Q: The target is the ubiquitin-like domain of Xenopus tropicalis ubiquitin-like protein 4A: MQLTVKALKGKEANIQVSEGDTVLAVKRLVEEKLKVPVSQQRLLFRGKALADEHCLAHYSIGPGSRLNLMVKEQVA

The starting binder is a nanobody: EVQLVESGGGLVQPGRSLTLSCAASGSSISDAFMGWYRQAPGKQRELVAAIIETDTEYADSVKGRFTISRDNAKNSIYLQMNSLRPEDTALYYCARRSDEDEDGFYWGQGTQVTVSS

Computed backbone of the complex, before any changes:
């Protein structure tokens, strides 16, 4: 199934995944497409943060779903 | 019903500081995506800062100067703005992402920040 991942600053990527893939596996694909290290990624669906160990089906993420990506930063 | 009320805006000189507050009602913000957005005249609304749980992101133009924080006991978020510049002049909105729509937000009415000598 295809998902759209939109960074808060506006860049988007389409990724091909399975509903049984973990959130962590999705983060690895996002790193490849958007060049954001997995350690800096926070993925969100409908305003809620996704935990790395859960599969996409746990969150009811289906074909054509849109996820948001926060790029974590520390304030100086 | 979710309501967001911003406060703390004003007119300040360059180099000074302000603290914005956003009080939320109708639902807890503790696990919600919250953020500050701003809109200058003739421009699109843009991200300033966002927070979910303990994770934050900032627009490049404000990094090192602005800090978003959350107080779950007061159901509020804050924006500490230091070293203000004239280009920070905008209407500042508090935002909460909807948990019903993939693209929905709840918005406040905004608080004006004007940085001018």
């Amino acid at each position: 199934m295809q998902l759209t991942v939109k960074a808060l600053k506006g860049k988007e990527a389409n990724i091909q995944v399975s509903e049984g893939d973990t959130v962590l596996a999705v983060k690895r694909l996002v790193e490849e497409k958007l060049k954001v290290p997995v350690s800096q990624q926070r993925l969100l669906f409908r305003g809620k943060a996704l935990a790395d160990e859960h599969c996409l089906a746990h969150y009811s993420i289906g074909p054509g779903s849109r996820l948001n990506l926060m790029v974590k930063e520390q304030v100086a | 019903e979710v309501q967001l009320v911003e406060s703390g805006g004003g007119l300040v000189q360059p180099g000074r500081s302000l603290t914005l507050s956003c009080a939320a009602s109708g639902s807890s913000i503790s696990d919600a995506f919250m953020g500050w957005y701003r809109q200058a005249p003739g421009k699109q609304r843009e991200l300033v800062a966002a927070i979910i749980e303990t994770d934050t992101e900032y627009a490049d133009s404000v990094k090192g100067r602005f800090t978003i924080s959350r107080d779950n006991a007061k159901n509020s978020i804050y924006l500490q703005m230091n070293s203000l510049r004239p280009e920070d002049t905008a209407l500042y909105y508090c935002a909460r992402r909807s948990d019903e729509d993939e693209d929905g937000f709840y918005w406040g009415q905004g608080t004006q920040v004007t940085v001018s000598s």

How does it sit?

A: Binder Phe33 in CDR1 and Ile52 in CDR2 cover a hydrophobic patch formed by target Leu8, Leu44 and Met70. Acidic residues surround them: binder Glu53 and Asp55 pair with target Arg42, Glu57 with target Lys9, and Asp103 in CDR3 with target Arg66. Numbering is sequential along each chain, without an antibody scheme. All structures and binding changes here are computed, not measured.

Q: True or false: Arg97Tyr/Asp103Gln binds less tightly than the starting design.

A: False; predicted binding is roughly equal. Tyr97 rests against target Asn68 instead of hydrogen-bonding to it, and Gln103 still touches target Arg66 without the salt bridge. The start remains the parent sequence, on which each step builds until something beats it.

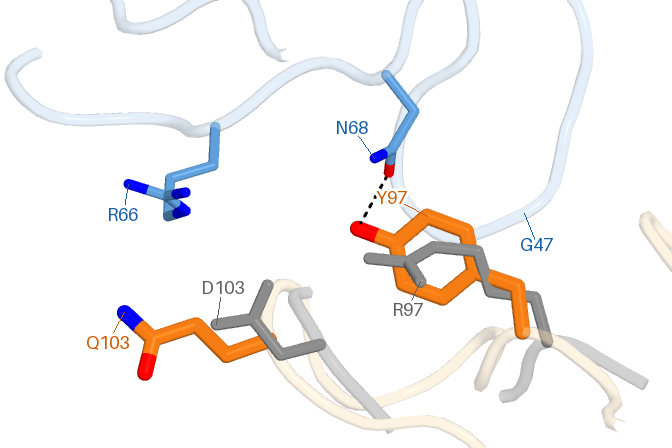
Arg97Tyr/Asp103Gln near target Gly47, Arg66 and Asn68, with old side chains gray, new ones orange and target residues blue. Each close-up shows one of several predicted models, with close polar atoms joined by dashes; the description keeps to bonds found in a majority of the models.

Q: Briefly, what does Glu57Leu/Asp103Val do to binding?

A: Impairs it, in the model. Leucine keeps contact with target Leu8 and Lys9, but cannot make glutamate's salt bridge or its hydrogen bond to the backbone of target Val71. Val103 only grazes target Arg66. Either substitution could be responsible.

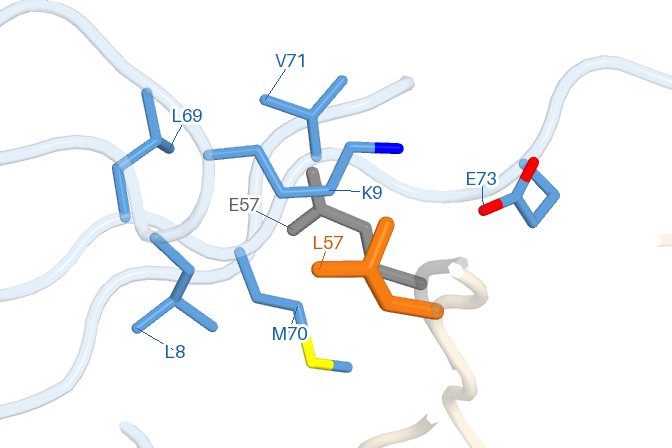
Glu57Leu near target Leu8, Lys9, Met70 and Val71.

Q: Does Asp55Gln/Glu57Gly bring stronger binding?

A: No, predicted binding weakens greatly, and the nanobody cannot be placed reliably. Removing the CDR2 charges that paired with target Arg42 and Lys9 is a plausible cause.

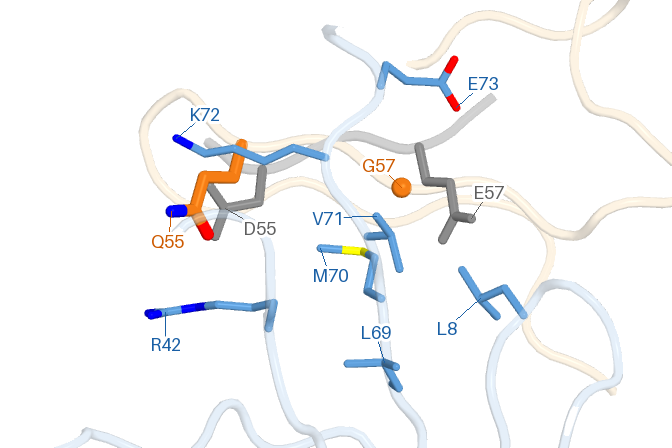
Asp55Gln/Glu57Gly near target Arg42, Val71 and Lys72.

Q: Is binding worse or better with Phe33Ile/Asp55Leu/Tyr58Thr?

A: Far worse, as modelled, with no dependable structure to inspect. Phe33 covered the hydrophobic patch, Asp55 paired with target Arg42, and Tyr58 hydrogen-bonded to target Lys9, but their effects cannot be separated.

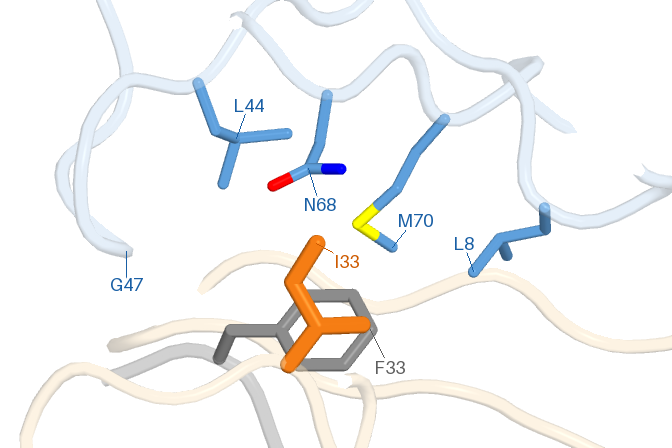
Phe33Ile near target Leu8, Leu44 and Met70.

Q: Is Glu57Asp/Arg97Asp an upgrade?

A: No, a large predicted downgrade that leaves the binding mode uncertain. Aspartate keeps the charge at binder 57 but is a carbon shorter, perhaps fitting poorly between target Lys9 and Val71. The charge reversal beside target Asn68 may also contribute.

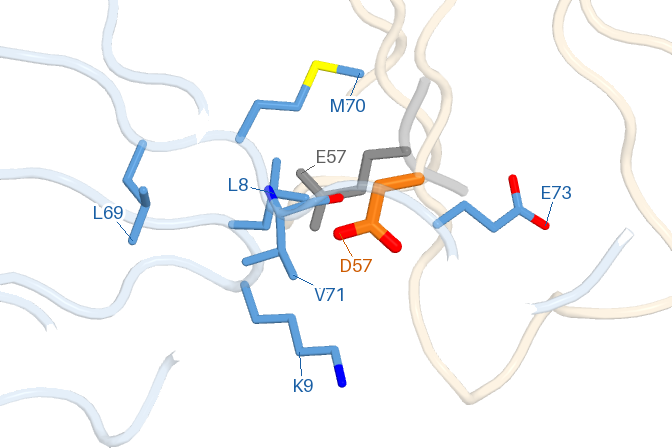
Glu57Asp near target Lys9, Met70 and Val71.

Q: What would you expect Phe33Leu/Ile52Phe to do to binding?

A: Probably strengthen it. Leu33 retains only target Leu8 among its partners, while Phe52 spreads across target Arg42, Leu44, Ala49 and Met70. Binder Arg96 also no longer sits close to the like-charged target Lys48. Redistributing the hydrophobic bulk may seat the loops better. This becomes the parent sequence.

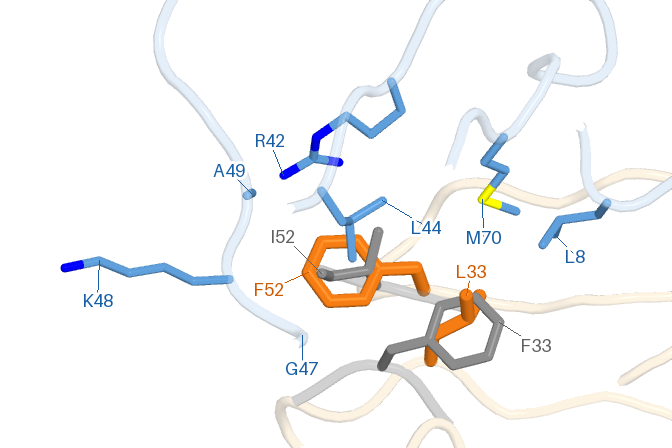
Phe33Leu/Ile52Phe near target Leu8, Arg42, Leu44 and Met70.

Q: True or false: Phe52Leu/Glu102Asp binds less tightly than the parent sequence.

A: False; computed binding is about the same. Leu52 keeps the ring's contacts except target Ala49. In CDR3, Asp102 gains a salt bridge to target Arg46, while binder Glu100 loses its hydrogen bond to that residue, so the changes may cancel. Neither substitution is kept.

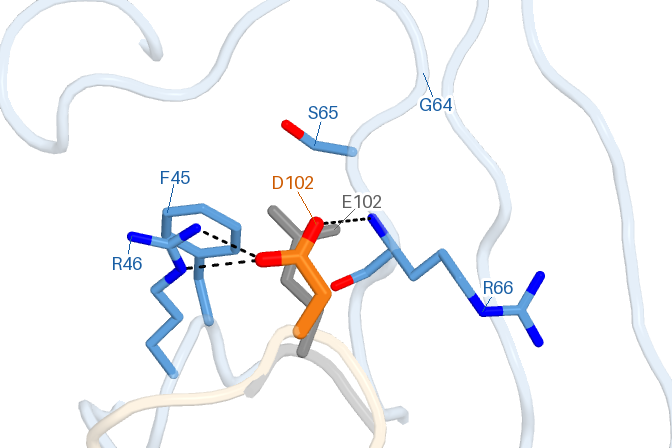
Glu102Asp near target Phe45, Arg46 and Arg66.

Q: Briefly, how does Asp31Thr/Glu53Gln affect binding?

A: No appreciable effect is predicted, so the parent sequence stands. Binder residue 31 only brushes target Gly47 either way. Gln53 gives up the salt bridge to target Arg42, perhaps cheaply because binder Asp55 still supplies one.

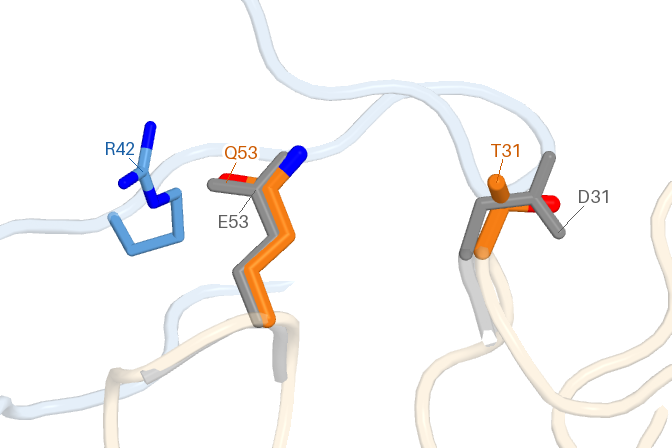
Asp31Thr/Glu53Gln, shown with target Arg42.

Q: Does Asp55Leu/Glu102Asn strengthen binding?

A: No, modelled binding weakens. Leu55 lies against target Arg42 and Lys72 with no charge to offer them, and Asn102 leaves target Phe45 while bonding to the backbone of target Gly64 and Arg66. The backbone hydrogen bond between binder Thr56 and target Glu73 also disappears. Losing acids on this basic surface may be the cost.

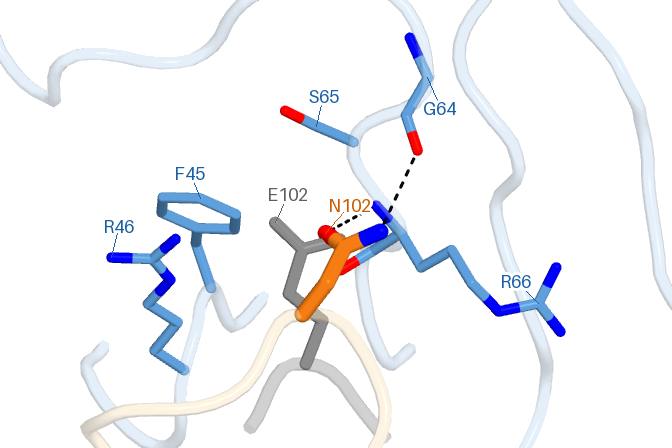
Glu102Asn near target Phe45, Gly64 and Arg66.

Q: Is binding worse or better with Glu57Phe/Tyr58Glu?

A: Much worse in the prediction, which gives no trustworthy placement. Phenylalanine cannot reproduce glutamate's hydrogen bond to target Val71, and Glu58 would put an acid where tyrosine lay against target Glu73. Both could unsettle CDR2.

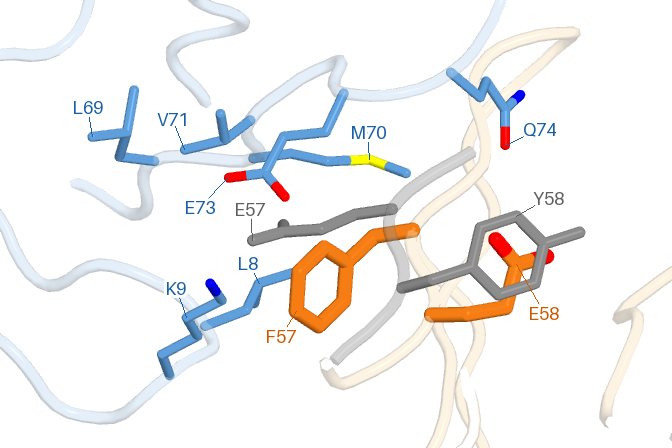
Glu57Phe/Tyr58Glu near target Lys9, Val71 and Glu73.

Q: Is Glu57Asp/Asp103Tyr an upgrade?

A: No, a steep computed downgrade. Tyr103 touches target Arg66 but loses the salt bridge, while Asp57 still bonds to target Val71 and even gains a salt bridge with target Lys9. Since losing the charge at binder 103 was tolerated earlier, these contacts do not explain so large a drop.

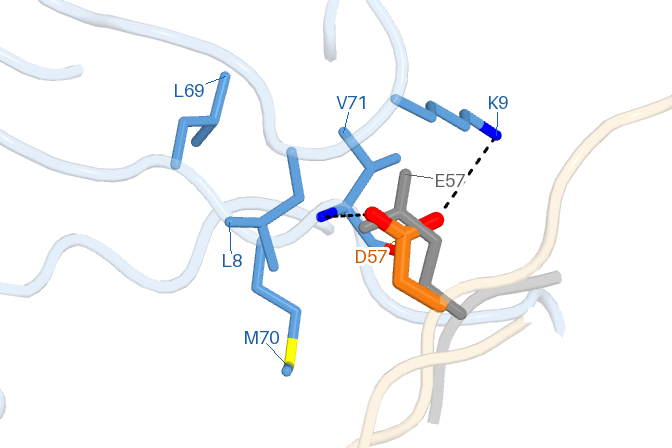
Glu57Asp near target Leu8, Lys9 and Val71.

Q: What would you expect from Phe52Ile/Arg97Pro?

A: Stronger binding is expected. Yet Ile52 keeps only target Arg42 and Met70, and Pro97 abandons the hydrogen bond to target Asn68. The gains lie elsewhere: binder Leu33 reaches target Leu44, Asp55 pairs with target Lys72, and Glu102 forms a backbone hydrogen bond with target Arg46. Proline may stiffen CDR3 in a useful shape, though its effect is not isolated. Both substitutions enter the parent sequence.

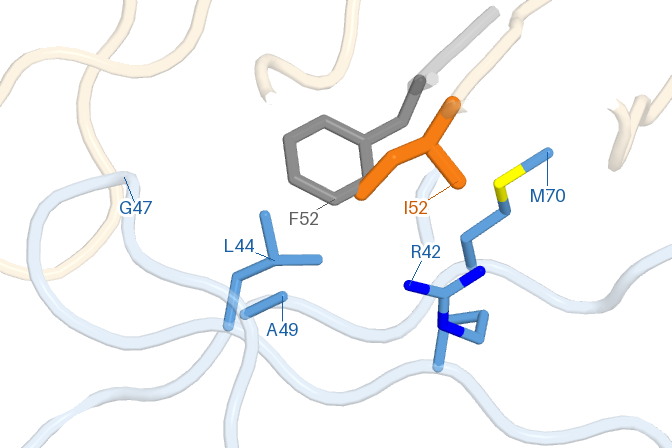
Phe52Ile near target Arg42, Leu44 and Met70.

Q: True or false: Glu57Asp/Glu102Asp/Asp103Glu binds less tightly than the parent sequence.

A: True; predicted binding is far weaker, although every charge is preserved. Asp57 pairs with target Lys9 but loses its hydrogen bond to target Val71, and binder Thr56 and Tyr58 let go of target Glu73. Asp102 loses the backbone bond to target Arg46, and Glu103 the salt bridge to target Arg66. Side-chain length appears to matter as well as charge.

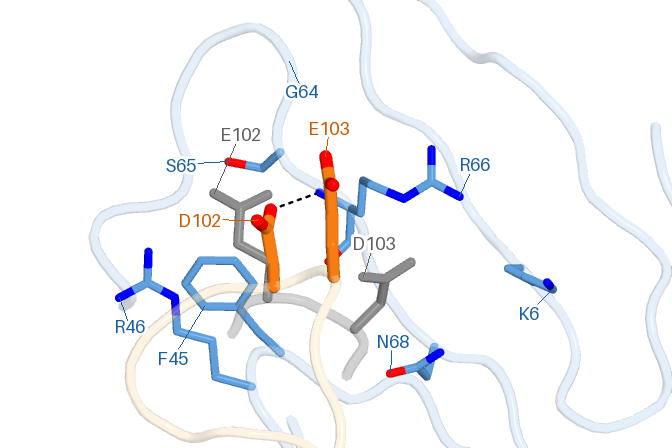
Glu102Asp/Asp103Glu near target Phe45, Arg46 and Arg66.

Q: Briefly, what does Ile52Phe/Asp55Glu/Glu102Asp do to binding?

A: Improves it, as modelled. Phe52 trades target Met70 for Ala49, Glu55 maintains the salt bridges to target Arg42 and Lys72, and Asp102 exchanges a backbone bond to target Arg46 for a salt bridge. That pairing may help, but it also appeared in an earlier neutral step, so the credit belongs to the combination. This is now the parent sequence.

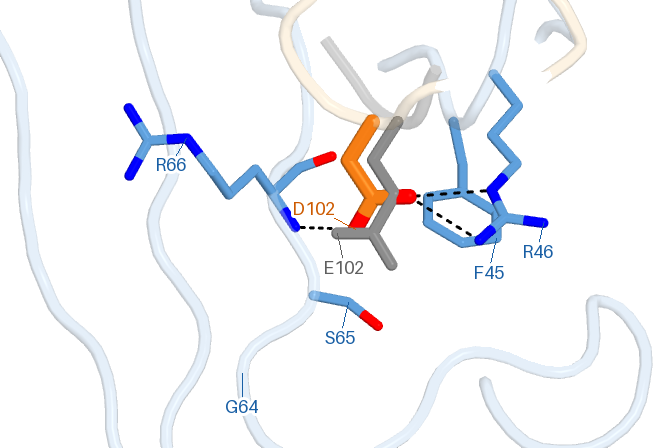
Glu102Asp near target Phe45, Arg46, Ser65 and Arg66.

Q: Does Phe52Leu/Glu55Leu/Glu57Asp bring stronger binding?

A: No, computed binding falls sharply. Leu52 reaches the hydrophobic patch, but Leu55 forfeits the salt bridges to target Arg42 and Lys72. Asp57 leaves target Val71 and sits near the like-charged target Glu73, which loses its hydrogen bonds with binder Thr56 and Tyr58. CDR2 seems to lose its hold on this stretch.

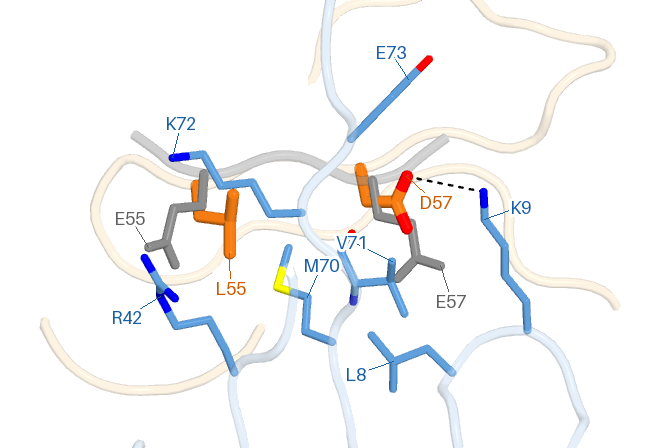
Glu55Leu/Glu57Asp near target Arg42, Val71, Lys72 and Glu73.

Q: Is binding worse or better with Leu33Phe/Glu55Asp/Glu57Asp?

A: Far worse, by prediction, and no reliable complex emerges. Phe33 and Asp55 were both accommodated in the starting design, so suspicion falls on shortening binder Glu57 beside target Val71, though this step cannot prove it.

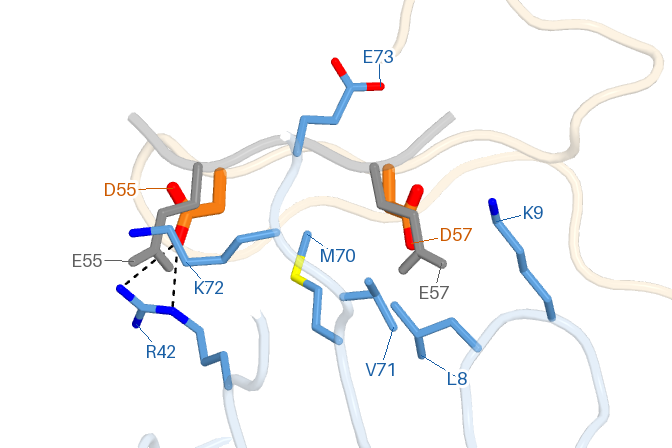
Glu55Asp/Glu57Asp near target Lys9, Arg42, Val71 and Lys72.

Q: Which design comes out best?

A: The one carrying Phe33Leu/Ile52Phe/Asp55Glu/Arg97Pro/Glu102Asp. It is predicted to bind far better than the start, with a confidently modelled interface.

Its sequence is: EVQLVESGGGLVQPGRSLTLSCAASGSSISDALMGWYRQAPGKQRELVAAIFETETEYADSVKGRFTISRDNAKNSIYLQMNSLRPEDTALYYCARPSDEDDDGFYWGQGTQVTVSS

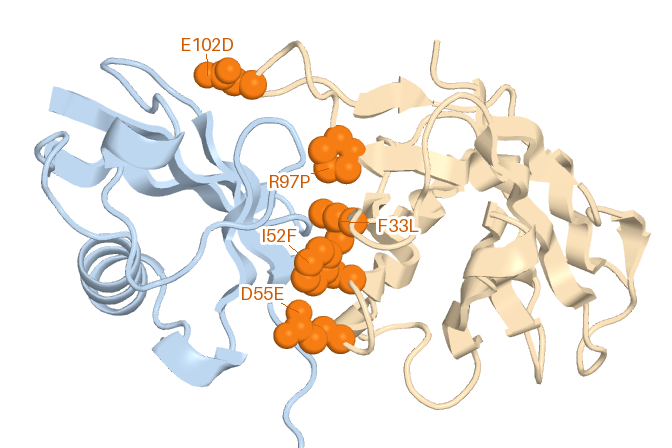
The final complex, with the target pale blue, the binder pale orange and side chains that differ from the start as orange spheres.

Q: What does this target want from a binder?

A: The predictions favor a hydrophobic center flanked by well-placed acids. In the center, binder Leu33 meets target Leu8 and Leu44, with framework Leu47 also against target Leu8. Binder 52, beside target Arg42, accommodates phenylalanine, isoleucine or leucine, depending on the other substitutions.

In CDR2, they favor an acid of either length at 55, between target Arg42 and Lys72, and glutamate at 57, reaching the backbone of target Val71 while binder Thr56 and Tyr58 hold target Glu73. In CDR3, the best combination has proline at 97 and aspartates at 102 and 103, facing target Arg46 and Arg66. The acids at binder 31 and 53 look dispensable.

The predictions argue against removing the charge at binder 55 and, above all, against replacing Glu57. Neither change appears alone, but every variant with either fares worse, even when the replacement for Glu57 is as similar as aspartate.